The binder covers a patch of bacterial acetyl-coenzyme A synthetase where proline-containing loops lie beside helices rich in lysine and arginine and strands bearing both charged and hydrophobic side chains. It is a 92-residue minibinder that meets this surface mainly with its second and third helices.

Target sequence: MTAHGGLIIHGRSDATLNPGGVRIGTAEIYAQVEQIPEVLEALAIGQDFDGDVRVILFVRLRDGVTLDADLDKRLRTKIRTGASPRHVPAKIVAVTDIPRTKSGKITELAVRDVVHGRVVKNKEALANPEALDLFRDLAELAS

Starting binder: GEEERKNFVKELEEILKKYGLEKKAYLREAIREAGESGDPDNIIFVFELLFEYLIELAKLSKEEIIEEYKRLYNKIEDENIKKTLKEFIEKQ

All structures and effects described here are computed predictions, and no binding has been measured. Each step is compared with the baseline, meaning the best design so far. Substitutions always refer to the binder.

## Step 1

Problem: Imagine a binder differing from the baseline only by E52D+E77K. How would its predicted affinity compare?

Solution: Predicted affinity is much lower, so the baseline stays. Binder E52, in helix 3, rests against target P85 and forms a salt bridge with R86, while binder loop residue E77 has no stable contact. Aspartate keeps the charge with less reach, but the variant cannot be placed reliably, leaving the cause open.

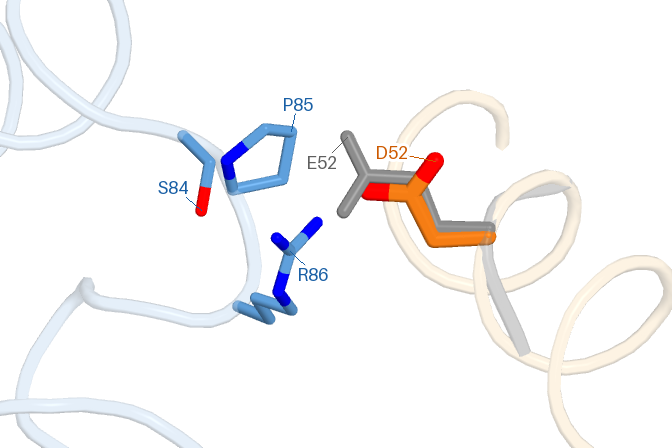
E52D overlaid on the baseline pose, with the old side chain gray, the new one orange, and target S84, P85 and R86 blue. Throughout, dashed lines are the polar contacts of just the one model drawn; the description keeps to bonds found in a majority of the models.

## Step 2

Problem: Is Y26I+I44Q+Y53S+L57I good or bad news for predicted binding?

Solution: Very bad news in the model, and the set is dropped. Binder Y26 and Y53 hydrogen-bond to the target backbone at V88 and P19, respectively. Binder L57 touches target V22, and binder I44 grazes target R80. Shortening both tyrosines may sacrifice those bonds, though no dependable pose confirms this.

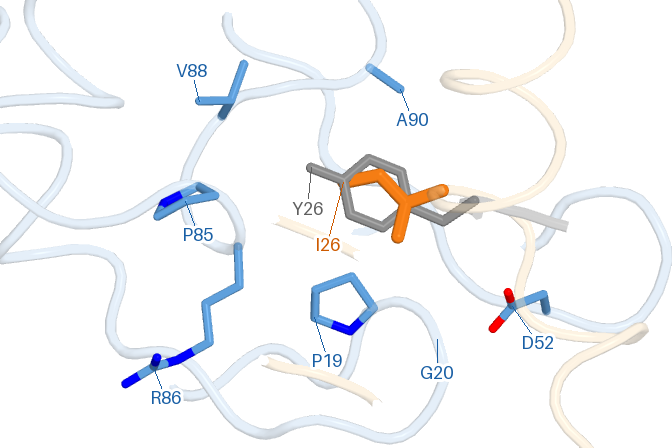
Y26I overlaid on the baseline pose, near target P19, D52, V88 and A90.

## Step 3

Problem: How does predicted binding shift, if at all, with K24Y+R28W+E29L+F45L?

Solution: It is predicted to shift sharply downward, so nothing is kept. Binder R28 and E29 pair with target D50 and R54, salt bridges that uncharged replacements cannot make. Binder K24 bonds to the backbone of target G20, and binder F45 lies against target R80, P85 and V88. The four effects cannot be separated.

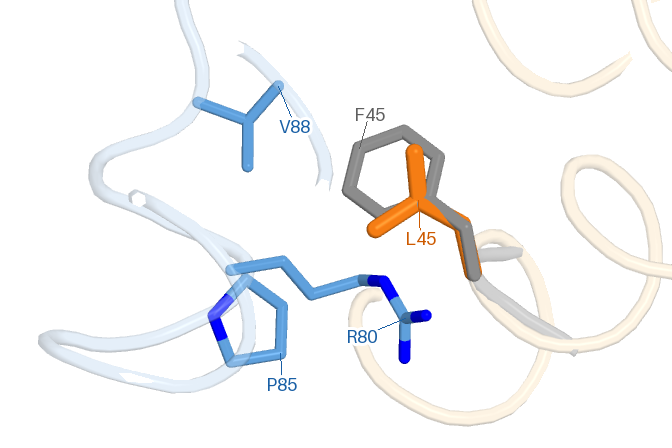
F45L overlaid on the baseline pose, near target R80, P85 and V88.

## Step 4

Problem: Suppose the only change is I44M+L49Y. How would predicted affinity compare?

Solution: Modelled affinity is far lower, and the pair is discarded. In helix 3, binder L49 fits against target P85 and R86, while binder I44 hardly reaches the target. Tyrosine may be too bulky here, although the variant's placement is uncertain.

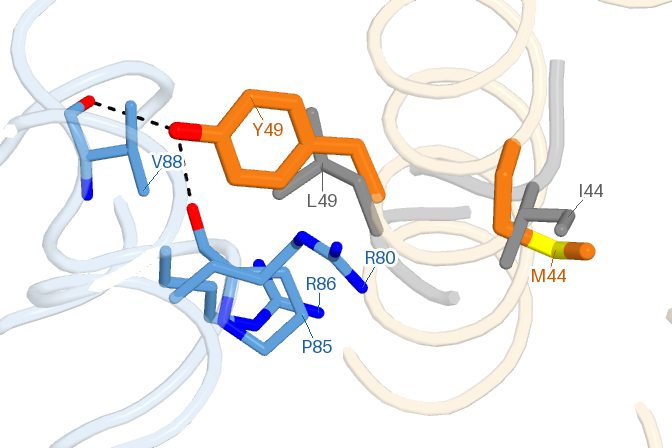
L49Y and I44M with target R80, P85, R86 and V88.

## Step 5

Problem: Would A25L+D39A+F45W+Y53P be good or bad news for predicted binding?

Solution: Bad news: predicted binding weakens, and the baseline holds. Alanine cannot keep binder D39's salt bridge to target K73, and proline may distort helix 3. The other substitutions enlarge side chains facing target D52 and P85. No trustworthy pose shows which matters.

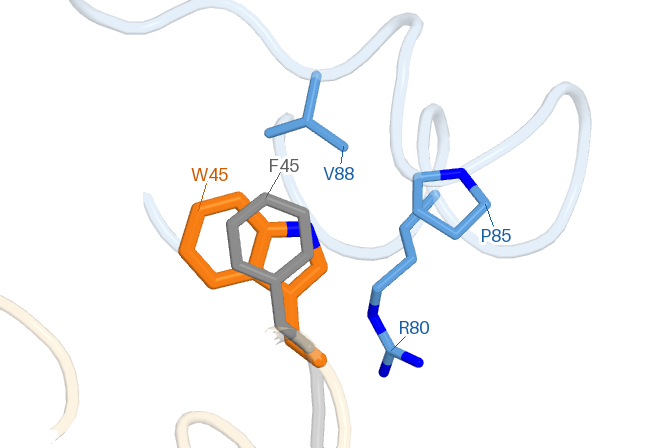
F45W overlaid on the baseline pose, near target R80, P85 and V88.

## Step 6

Problem: Which way, if any, does A25L alone shift predicted binding?

Solution: Steeply downward in the prediction, so it is not adopted. Binder A25, in helix 2, touches target D52 and hydrogen-bonds to it through the binder backbone. Leucine may be hard to accommodate with its present neighbours, but its contacts are unresolved.

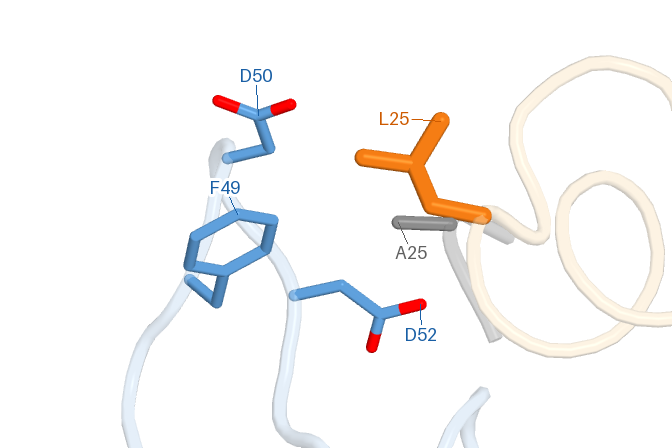
A25L with target F49, D50 and D52.

## Step 7

Problem: Picture the baseline with only N42D added. How would predicted affinity compare?

Solution: Expected affinity is lower, and the baseline remains. Binder N42, in helix 3, has no lasting target contact, and the variant has no reliable pose. The contacts do not explain this loss.

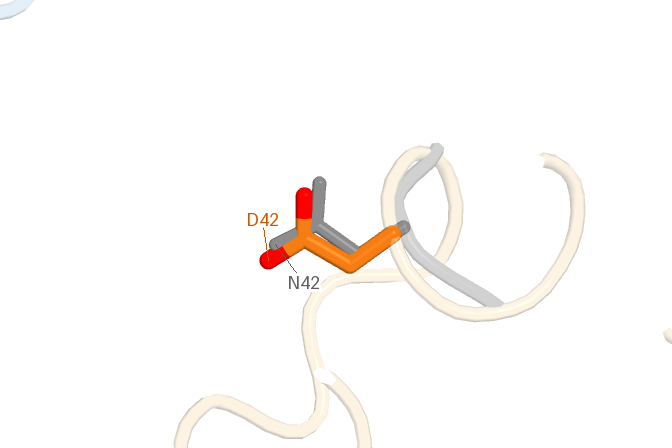
N42D, with no target residue close enough to draw.

## Step 8

Problem: Is K24M+A25I good or bad news for predicted binding?

Solution: The prediction is very bad news, and neither is kept. Methionine lacks the amino group that may supply binder K24's hydrogen bond to target G20. Branched isoleucine could also crowd target D52, but without a settled pose both ideas are tentative.

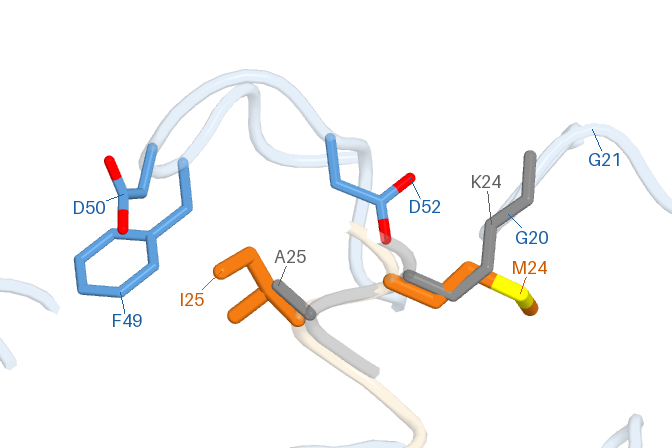
A25I and K24M with target G20, G21, F49, D50 and D52.

## Step 9

Problem: How does predicted binding shift, if at all, with A25L+Y26Q?

Solution: It is predicted to shift sharply upward, and this becomes the baseline. Binder L25 keeps alanine's contacts with target D52 and also reaches F49 and R54. Binder Y26 touched target P19 and A90 and bonded to D52 and V88. Glutamine instead lies against target R54 and A90 and hydrogen-bonds to the backbone of V55 and V88. Elsewhere, binder E56 gains a salt bridge to target R86, and binder Y53 loses touch with target G20.

Since A25L alone fares poorly, Y26Q makes the difference when leucine is present. Its slimmer amide may satisfy exposed backbone while letting leucine settle. Y26Q alone is untested.

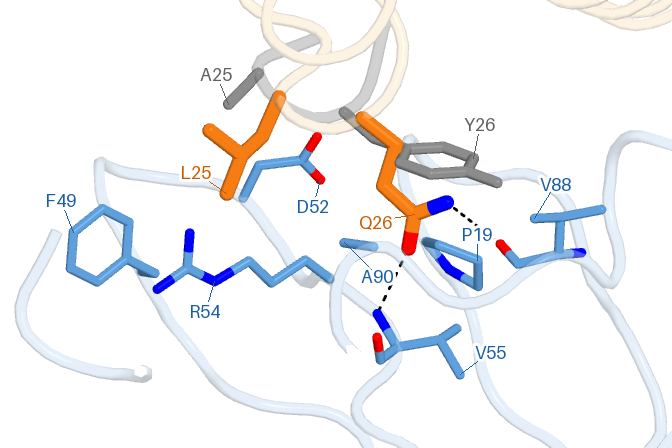
Y26Q and A25L with target F49, D52, R54, V55, V88 and A90.

## Step 10

Problem: Imagine adding just L25K+E48Y. How would predicted affinity compare?

Solution: Computed affinity is much lower, so the baseline stands. Lysine would bring positive charge beside target R54, where leucine offers a nonpolar surface. Tyrosine cannot preserve binder E48's salt bridge to target R80. Either might explain why no clear pose emerges.

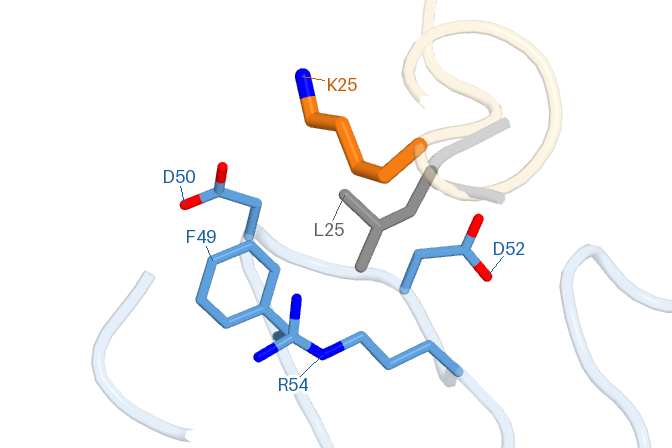
L25K with target F49, D50, D52 and R54.

## Step 11

Problem: Would D41L+E52L be good or bad news for predicted binding?

Solution: Very bad news in the model, and both are dropped. Binder D41 and E52 form salt bridges with target K73 and R86. Leucine at 41 only brushes target K73, while leucine at 52 still touches target P85 and R86. Nonpolar contact apparently cannot replace the lost charge pairs.

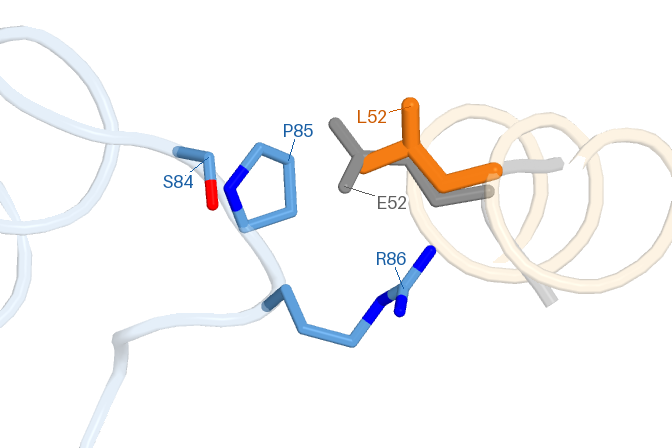
E52L with target S84, P85 and R86.

## Step 12

Problem: Which way, if any, does K23R+D41Q+E48M+E52D shift predicted binding?

Solution: Far downward in the prediction, leaving the baseline unchanged. Binder K23 only skims target D52, but binder D41, E48 and E52 pair with target K73, R80 and R86. Neutralizing two acids and shortening the third plausibly loosens helix 3, though the new contacts are unknown.

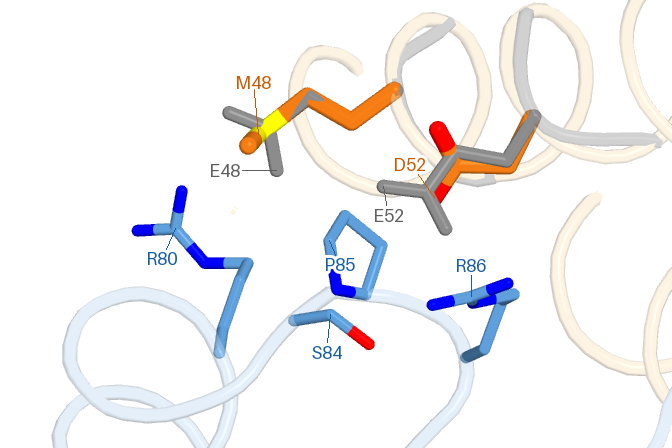
E52D and E48M overlaid on the baseline pose, near target R80, P85 and R86.

## Step 13

Problem: Suppose the only difference is Q26E+Y53M. How would predicted affinity compare?

Solution: Predicted affinity is far lower, and the pair is set aside. Glutamate cannot donate hydrogen bonds as binder Q26 may do to the target backbone. Methionine lacks the hydroxyl that probably links binder Y53 to target P19. With no reliable pose, either could be responsible.

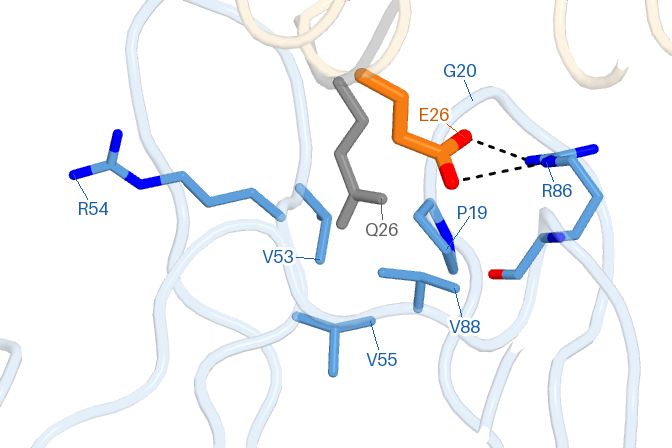
Q26E with target P19, R54, V55 and V88.

## Step 14

Problem: Is E33Y good or bad news for predicted binding?

Solution: Good news: predicted binding improves, and Y33 joins the baseline. Binder E33, in helix 2, has no steady partner, whereas tyrosine hydrogen-bonds to target D72 and leans on R76. A ring tipped with a hydroxyl seems suited to this arginine and acid. Binder Q26 also gains contact with target P19 and V55, and binder E29 with target A90.

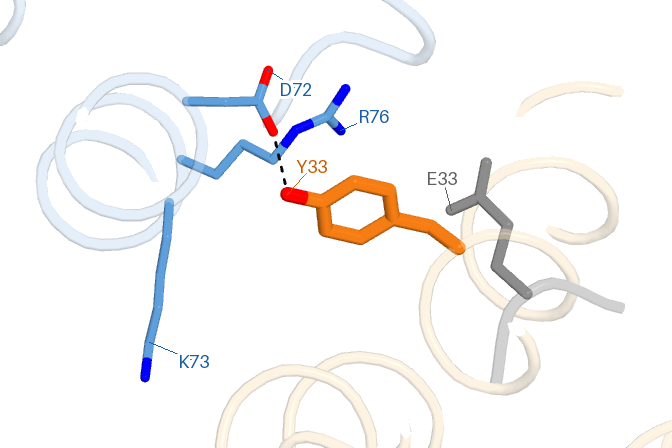
E33Y with target D72, K73 and R76.

## Step 15

Problem: How does predicted binding shift, if at all, with A34G+N42D+E52D+E56L?

Solution: It is predicted to shift upward, and all four carry forward. Binder position 42, previously unengaged, now forms a salt bridge with target K73 as binder D41 lets go. Binder D52 keeps the bridge to target R86, resting on that residue instead of P85. Binder L56 gives up its position's bridge and only grazes target V22 and R86. Position 34 stays out of contact, and binder E29 loses a bridge to target K91.

N42D and E52D both appear in earlier losing variants, so context probably matters, and no single substitution earns the credit.

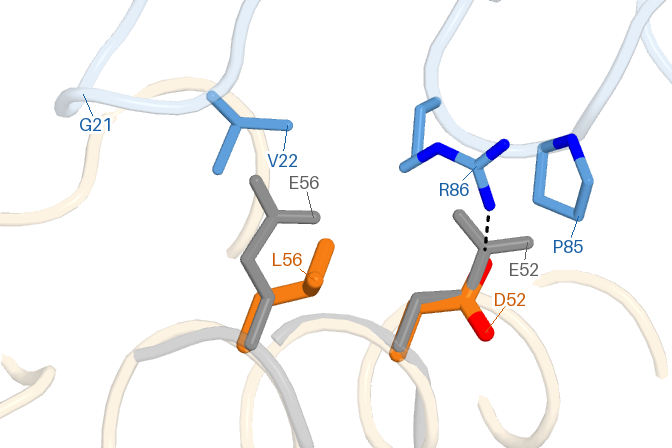
E52D and E56L with target G21, V22, P85 and R86.

## Step 16

Problem: Picture the baseline with only F45Q+L56I added. How would predicted affinity compare?

Solution: Modelled affinity is lower, so neither is retained. Binder Q45 keeps phenylalanine's neighbours, target R80, P85 and V88, and adds a hydrogen bond to the P85 backbone. Binder I56 now rests on target V22. Binder D41 and I44 engage target R80 and binder Y33 bonds to target D72, but binder D42 loses target K73. The additions may not repay losing that bridge and the aromatic ring.

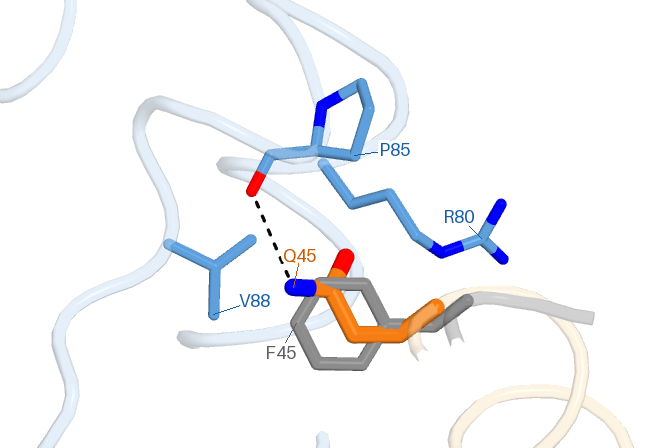
F45Q with target R80, P85 and V88.

## Step 17

Problem: Would L25K+L49K be good or bad news for predicted binding?

Solution: The prediction is very bad news, and the baseline stays. Binder L25 and L49 lie against target R54 and R86, respectively, so lysines could be repelled at both sites. No dependable pose is available to check this.

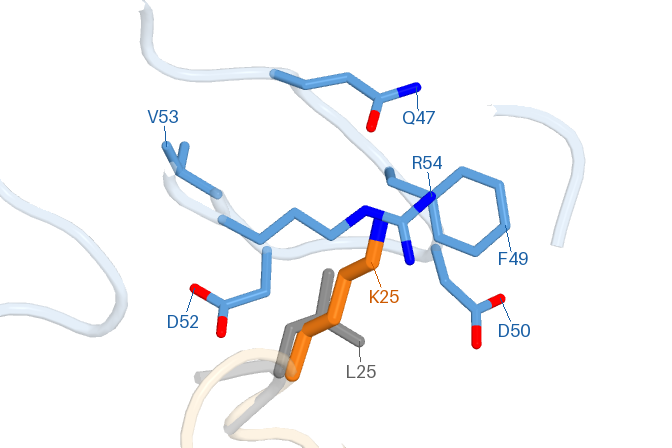
L25K overlaid on the baseline pose, near target F49, D50, D52 and R54.

## What the predictions favor

The best design carries A25L+Y26Q+E33Y+A34G+N42D+E52D+E56L and is predicted to bind far better than the start, with a confidently modelled interface.

Final binder: GEEERKNFVKELEEILKKYGLEKKLQLREAIRYGGESGDPDDIIFVFELLFDYLILLAKLSKEEIIEEYKRLYNKIEDENIKKTLKEFIEKQ

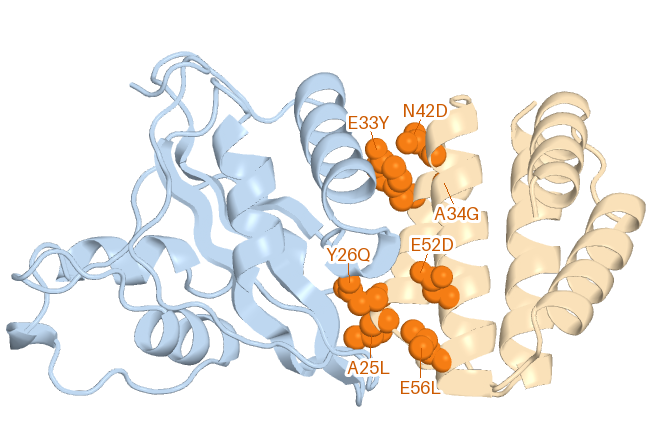
The whole final complex, with the target pale blue, the binder pale orange, and side chains that differ from the start as orange spheres.

In helix 2, the predictions favor leucine at 25 against target F49 and R54, together with glutamine at 26 bonding to the target backbone. They also favor tyrosine at 33 against target R76. Acids at binder positions 29, 39, 42, 48 and 52 meet target R54, K73, R80 and R86. Hydrophobic binder F45 and L49 cover target P85, binder Y53 and L57 cover target V22, and binder K24 bonds to target G20.

The predictions disfavor lysine in place of binder L25 or L49, stripping acids from helix 3, and enlarging position 25 while tyrosine remains at 26. Most of these lessons come from combined substitutions, so they apply more securely to groups of residues than to any one alone.